A minibinder against a TACK group ferredoxin

The target was a ferredoxin from the TACK group of archaea, possibly one domain of the full protein: MAISVDIKACSGCGTCELVCALKHFGVHNPRKSAIRIMPPTSDRPWNVPVVCRQCAKPKCAEECPVNAIYKAEGGVVLVDQESCIGCRACAEACPFGAIFFHPEVLSPIKCDLCGGEPECVKWCPTGALSLKNPLALGDEARQRTARAMTGVLR

The starting design was an 87-residue minibinder: PSKEEIVEMEFEEDKELFKGLSKKELKVLKNMMLSIMLSDEEYLKMVKENPDFDKETKELDKERLEKILKKMKKFPKKRWKKYKKYQ

The two are predicted to dock like this:
Amino acid sequence: MAISVDIKACSGCGTCELVCALKHFGVHNPRKSAIRIMPPTSDRPWNVPVVCRQCAKPKCAEECPVNAIYKAEGGVVLVDQESCIGCRACAEACPFGAIFFHPEVLSPIKCDLCGGEPECVKWCPTGALSLKNPLALGDEARQRTARAMTGVLR
Amino acid sequence: PSKEEIVEMEFEEDKELFKGLSKKELKVLKNMMLSIMLSDEEYLKMVKENPDFDKETKELDKERLEKILKKMKKFPKKRWKKYKKYQ
């Protein structure tokens, strides 16, 4: 299971950042959120929610020198905070930039799906976020690519 | 205008949505809206000058917090989208 992002539906409101930090740290500090909204730029005029994709072969786990990152039963990628040394190798390894650090937090801040009931999905006002099987996410990406190629050929 | 002034203007335009919140609940909601608007530098300054800025949620039980979040969920999306363009 992983958080699915519908970029076209995202309003950029930041509610997901607030509730994620509230759930995991008890404060409404967006800098402690495991999901981050990247705001529009001149070259990219839409909001992009960035969150861990719960990879089948997580690069963050492969690059962790102390093996603190592992794929748990059910496929969620977790961090053993007691083993973590704070080296940030996992953040550099993530191809999606979905692992964050905060000066007050020694271990990486990464989505753990809230134990199966993600707060960011619950409170998203537009339905841009949902909990989906990673295989279904890959199928959606392939369908989008196929449709785009159809438009190009026409 | 300052980001604090923007939050106050948004609340004034939608004050009927926020009726039924206590003074404390309204303060927490305003601080939540402000926290997502602040840059990293502005956030650090806010917490330095007001150490309890992001911690007052700890004084609310789950039911009250969810009441605030339900109000936030109803906030007009088109106005929020306009504000985010400045980030």

The site combined a helical surface of the target, carrying Leu18, Val19 and Leu22, with loops around Cys13 and from Gly26 to Arg31, and a patch from Lys122 to Thr126. Every structure and binding effect described here was computed, and none was measured. Each mutant was built from the best design so far, the incumbent, and compared with it.

The first mutant combined K27N and E56L, and was a better predicted binder. Binder position 27, in helix 2, made no steady target contact as either residue. In a binder loop, Glu56 had made none either, but Leu56 packed on the target's Leu22, taking over from the binder's Thr57. That hydrophobic pairing was the likelier cause, though neither mutation was tested alone. Both were carried forward in the new incumbent.

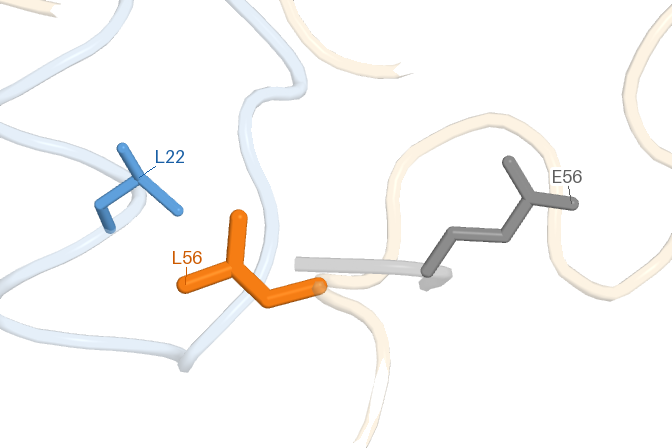
E56L beside the target's Leu22, with the old side chain gray, the new one orange and target residues blue. These views use one predicted model apiece and draw its polar contacts as dashes; the description keeps to bonds found in a majority of the models.

With E66W and L69F, both in helix 4, the modelled interaction got much weaker. Glu66 had formed a salt bridge with the target's Lys122 and packed on Trp123; tryptophan kept only the packing. Leu69 had rested on the target's Val19 and Trp123, whereas phenylalanine lay against Leu18, Val19 and Leu22. The binder's Lys73 also lost its hydrogen bond to the Lys122 backbone. Together, the bulky rings may have disturbed the helix's fit.

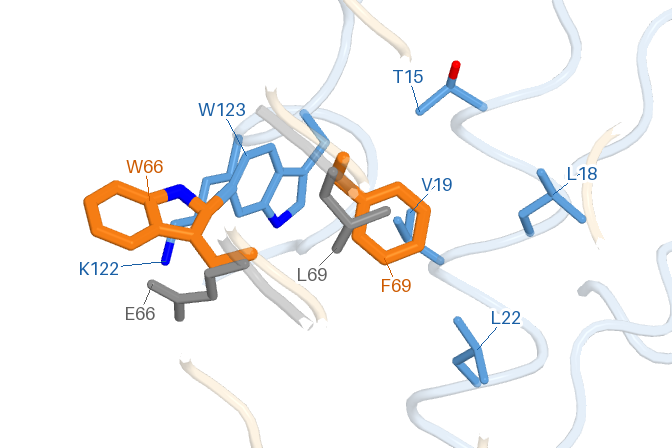
E66W and L69F with the target's Thr15, Leu18, Val19, Leu22, Lys122 and Trp123.

D61S gave a poorer predicted binder. This loop position had no steady target contact before or after, yet the binder's Ile36 left the target's Cys13, and Leu56 left Leu22. Aspartate may have supported the loop's shape, but its own contacts offered no explanation.

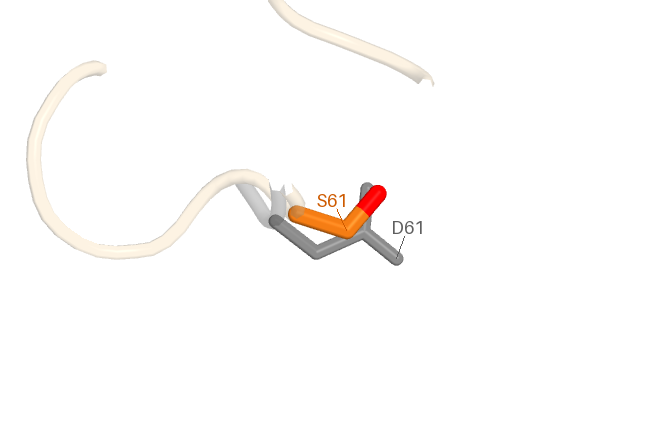
D61S, with no target residue close enough to be drawn.

E66D left the modelled interaction about as strong as before. The shorter aspartate still packed on the target's Trp123 but gave up the salt bridge to Lys122, and the binder's Lys62 came near that like-charged residue. The bridge therefore seemed dispensable. The incumbent stayed, with Glu66.

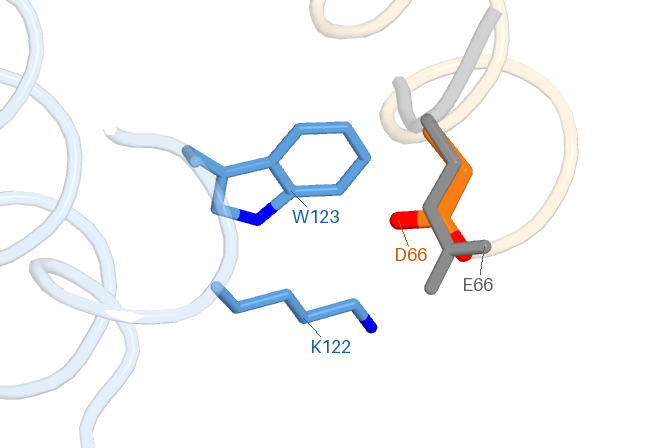
E66D with the target's Lys122 and Trp123.

The mutant carrying N31S and E66K was a poorer predicted binder. In helix 2, Asn31 had only grazed the target's His28, and serine hydrogen-bonded to it, but the binder's Ser35 lost its own bond there. Asp54 stopped packing on His28, and Thr57 again replaced Leu56 against Leu22. Lys66 kept the Trp123 contact while putting a positive charge beside the target's Lys122. Either repulsion or the reshuffling could have been responsible.

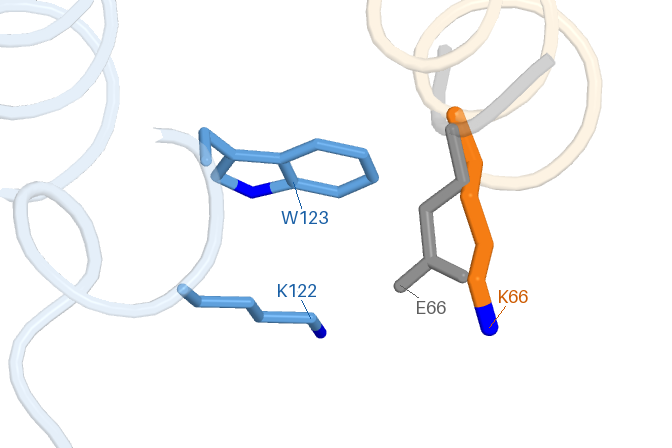
E66K with the target's Lys122 and Trp123.

I36S with M72Q made the modelled interaction far weaker, and no reliable pose emerged. Ile36, in helix 2, had covered the target's Cys13, Gly14 and Leu18, and Met72, in helix 4, had also packed on Leu18. Polar replacements probably left this nonpolar patch poorly covered, though their separate effects were unknown.

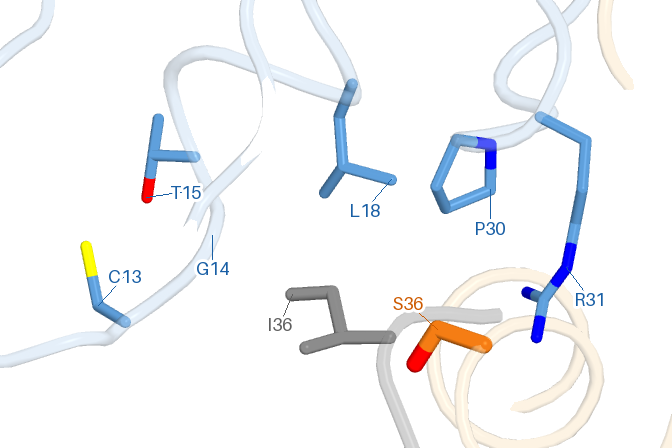
I36S laid onto the earlier design's pose, with the target's Cys13, Gly14, Thr15, Leu18, Pro30 and Arg31.

Combining M32E and S39Y produced a much poorer predicted binder that could not be placed with confidence. Met32, in helix 2, had packed on the target's Leu18 and His28, while Ser39, in a loop, had just brushed Arg31. Burying a charge against leucine would be costly, and tyrosine might have lacked room; either could have sufficed.

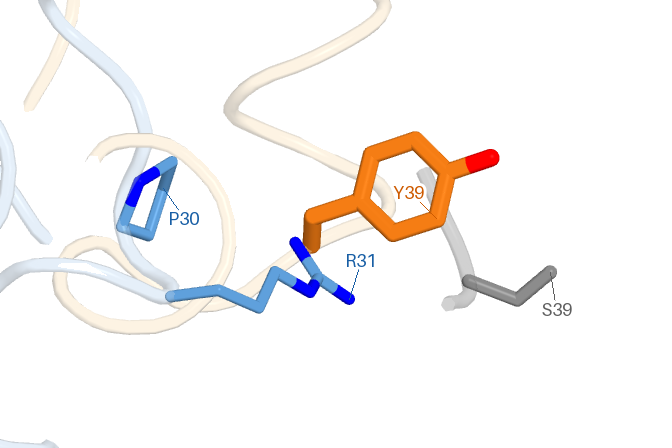
S39Y laid onto the earlier design's pose, with the target's Pro30 and Arg31.

Under I36T, the modelled interaction got weaker. Threonine still touched the target's Gly14 and Leu18 but no longer reached Cys13, and the binder's Met72 came off Leu18. Threonine branches like isoleucine but is smaller and more polar, suggesting that the position needed hydrophobic bulk.

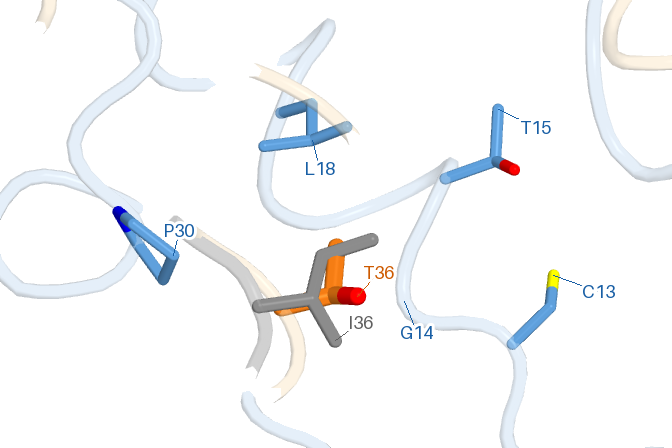
I36T with the target's Cys13, Gly14, Thr15, Leu18 and Pro30.

L56Y together with E66D yielded a poorer predicted binder. Tyr56 lost leucine's hold on the target's Leu22, Asp66 again kept only Trp123, and Ile36 left Cys13. The binder's Lys84 gained a salt bridge with the target's Glu17, and Asp40 packed on Arg31, evidently without compensating. Since E66D alone had been neutral, tyrosine was the likely culprit.

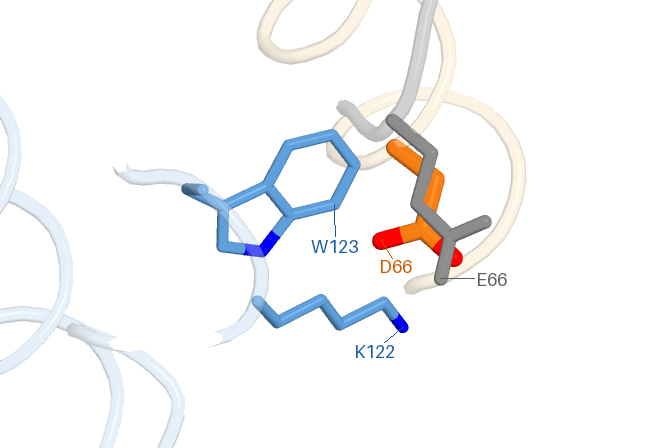
E66D with the target's Lys122 and Trp123.

The modelled interaction got weaker with L56H and E66H. His56 made no steady target contact, and His66 packed on the target's Trp123 without bridging to Lys122, although the binder's Thr57 gained a hydrogen bond to the Gly26 backbone. Losing the Leu22 contact again fitted a preference for leucine at 56, but His66 may have contributed.

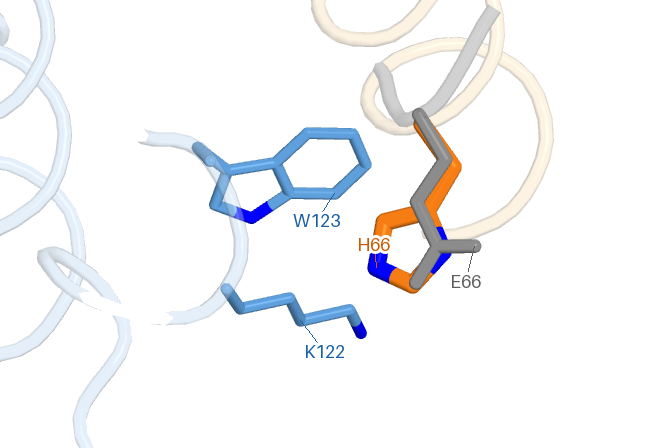
E66H with the target's Lys122 and Trp123.

Y43G was a far poorer predicted binder, with no dependable pose. Tyr43, in helix 3, had packed on the target's Asn29. Glycine removed the ring and tends to loosen helices, so both the contact and the local fold may have suffered.

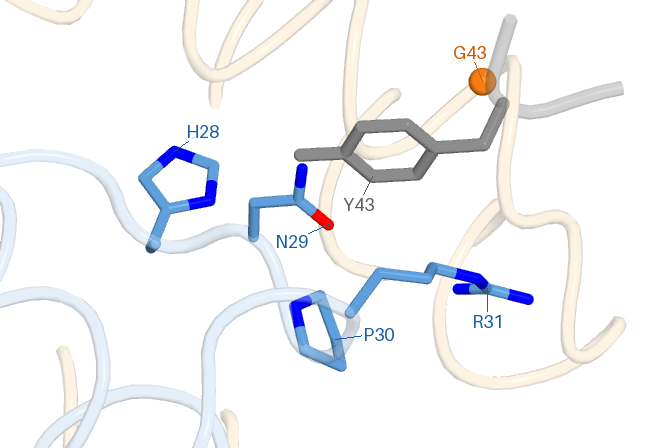
Y43G laid onto the earlier design's pose, with the target's His28, Asn29, Pro30 and Arg31.

After W80H, the modelled interaction got much weaker and the binder's placement became uncertain. Trp80, in helix 4, had lain against the target's Cys13. The smaller, more polar histidine presumably could not replace that broad surface.

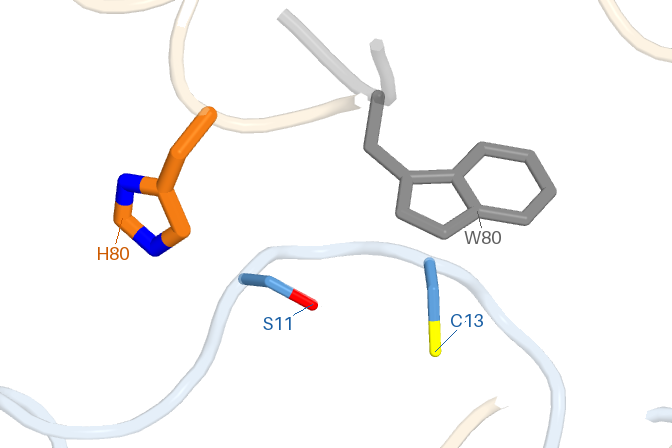
W80H laid onto the earlier design's pose, with the target's Ser11 and Cys13.

L69K made a much poorer predicted binder, lacking a credible pose. Leu69 had packed on the target's Val19 and Trp123, and lysine would bring a charge into that hydrophobic spot, near Lys122. Given the earlier phenylalanine mutant, leucine's size may have mattered too.

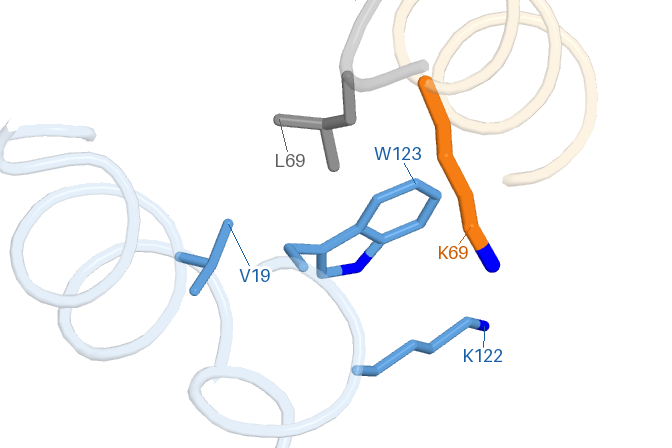
L69K laid onto the earlier design's pose, with the target's Val19, Lys122 and Trp123.

With K73Y, the modelled interaction got far weaker and the pose shifted. Lys73, in helix 4, had hydrogen-bonded to the target's Lys122 backbone and packed on Trp123 and Pro125; tyrosine retained only Pro125. The binder's Asp40 traded its salt bridge with Arg31 for packing and a hydrogen bond to the target's His102, and other contacts rearranged. Lysine's flexible chain and donor tip apparently helped set the orientation.

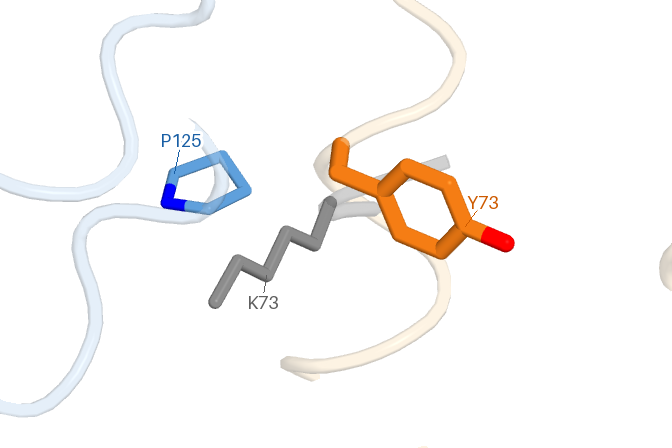
K73Y with the target's Pro125, the old binder laid onto the new pose.

S39E gave a far poorer predicted binder, for which no convincing pose was found. Ser39 had scarcely met the target's Arg31, where glutamate might have offered an attractive charge, so the contacts did not explain the result. Both this and the tyrosine mutant were consistent with the loop needing a small residue.

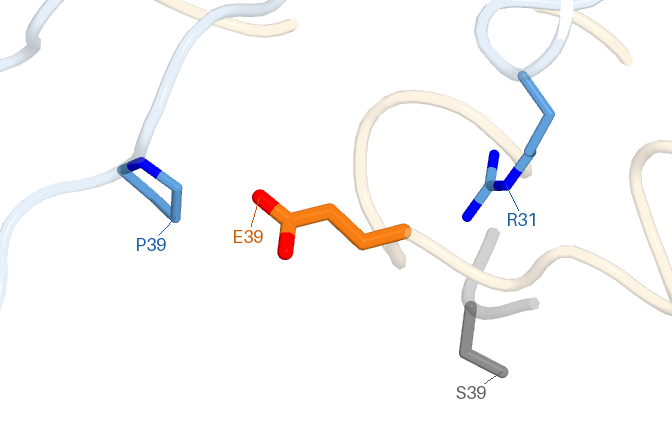
S39E laid onto the earlier design's pose, with the target's Arg31 and Pro39.

P76H made the modelled interaction stronger. Pro76, in helix 4, had no steady target contact, whereas histidine packed on the target's Cys13 and Pro125. The binder's Trp80 gained Ala9 and Cys10, and Ile36 exchanged Cys13 for Pro30. The ring probably filled unused space, and removing proline may also have relaxed the helix. This mutant became the incumbent.

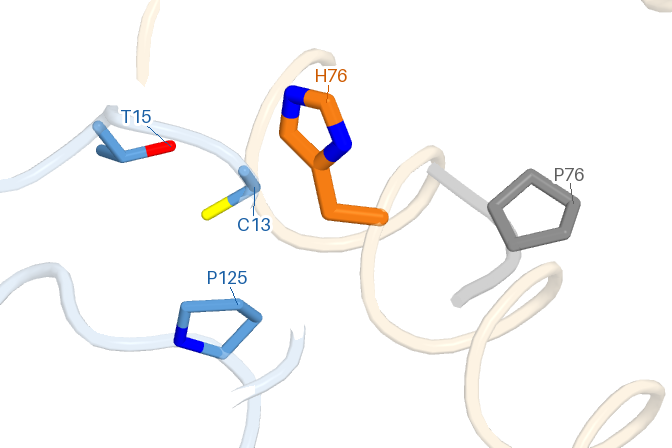
P76H with the target's Cys13, Thr15 and Pro125.

The best design overall carried K27N, E56L and P76H. It was a far better predicted binder than the start, with a confidently modelled interface: PSKEEIVEMEFEEDKELFKGLSKKELNVLKNMMLSIMLSDEEYLKMVKENPDFDKLTKELDKERLEKILKKMKKFHKKRWKKYKKYQ

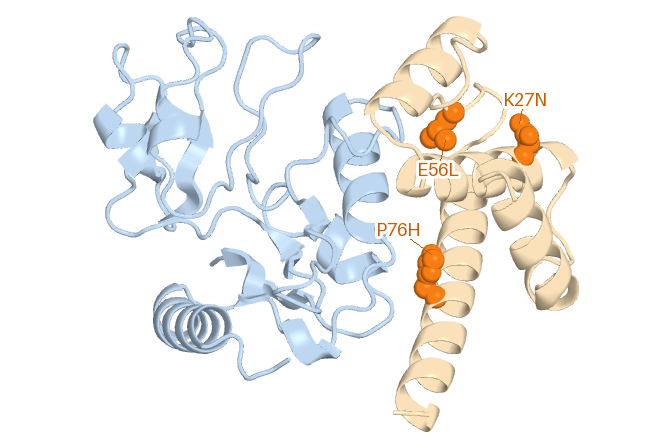
The final complex, with the target pale blue, the binder pale orange and side chains that differ from the start as orange spheres.

For this target, the predictions favored nonpolar cover of its helical surface: binder Met32, Ile36 and Met72 on Leu18, Leu69 on Val19 and Trp123, and Leu56 on Leu22. They favored rings over the neighboring loops, with Tyr43 by the target's Asn29, His76 against Cys13 and Pro125, and Trp80 along Ala9 to Ser11. Polar anchors came from Lys73 to the target's Lys122 backbone, Asp40 to Arg31, and Ser35 and the binder's loop backbone to His28.

Binder position 66 accepted either acid, while Ser39 and Asp61 were best kept despite little or no direct contact. The predictions argued against polar or charged replacements in the hydrophobic patch, against shrinking Tyr43 or Trp80, against a ring at 73 and, less certainly, against rings at 56 or 69.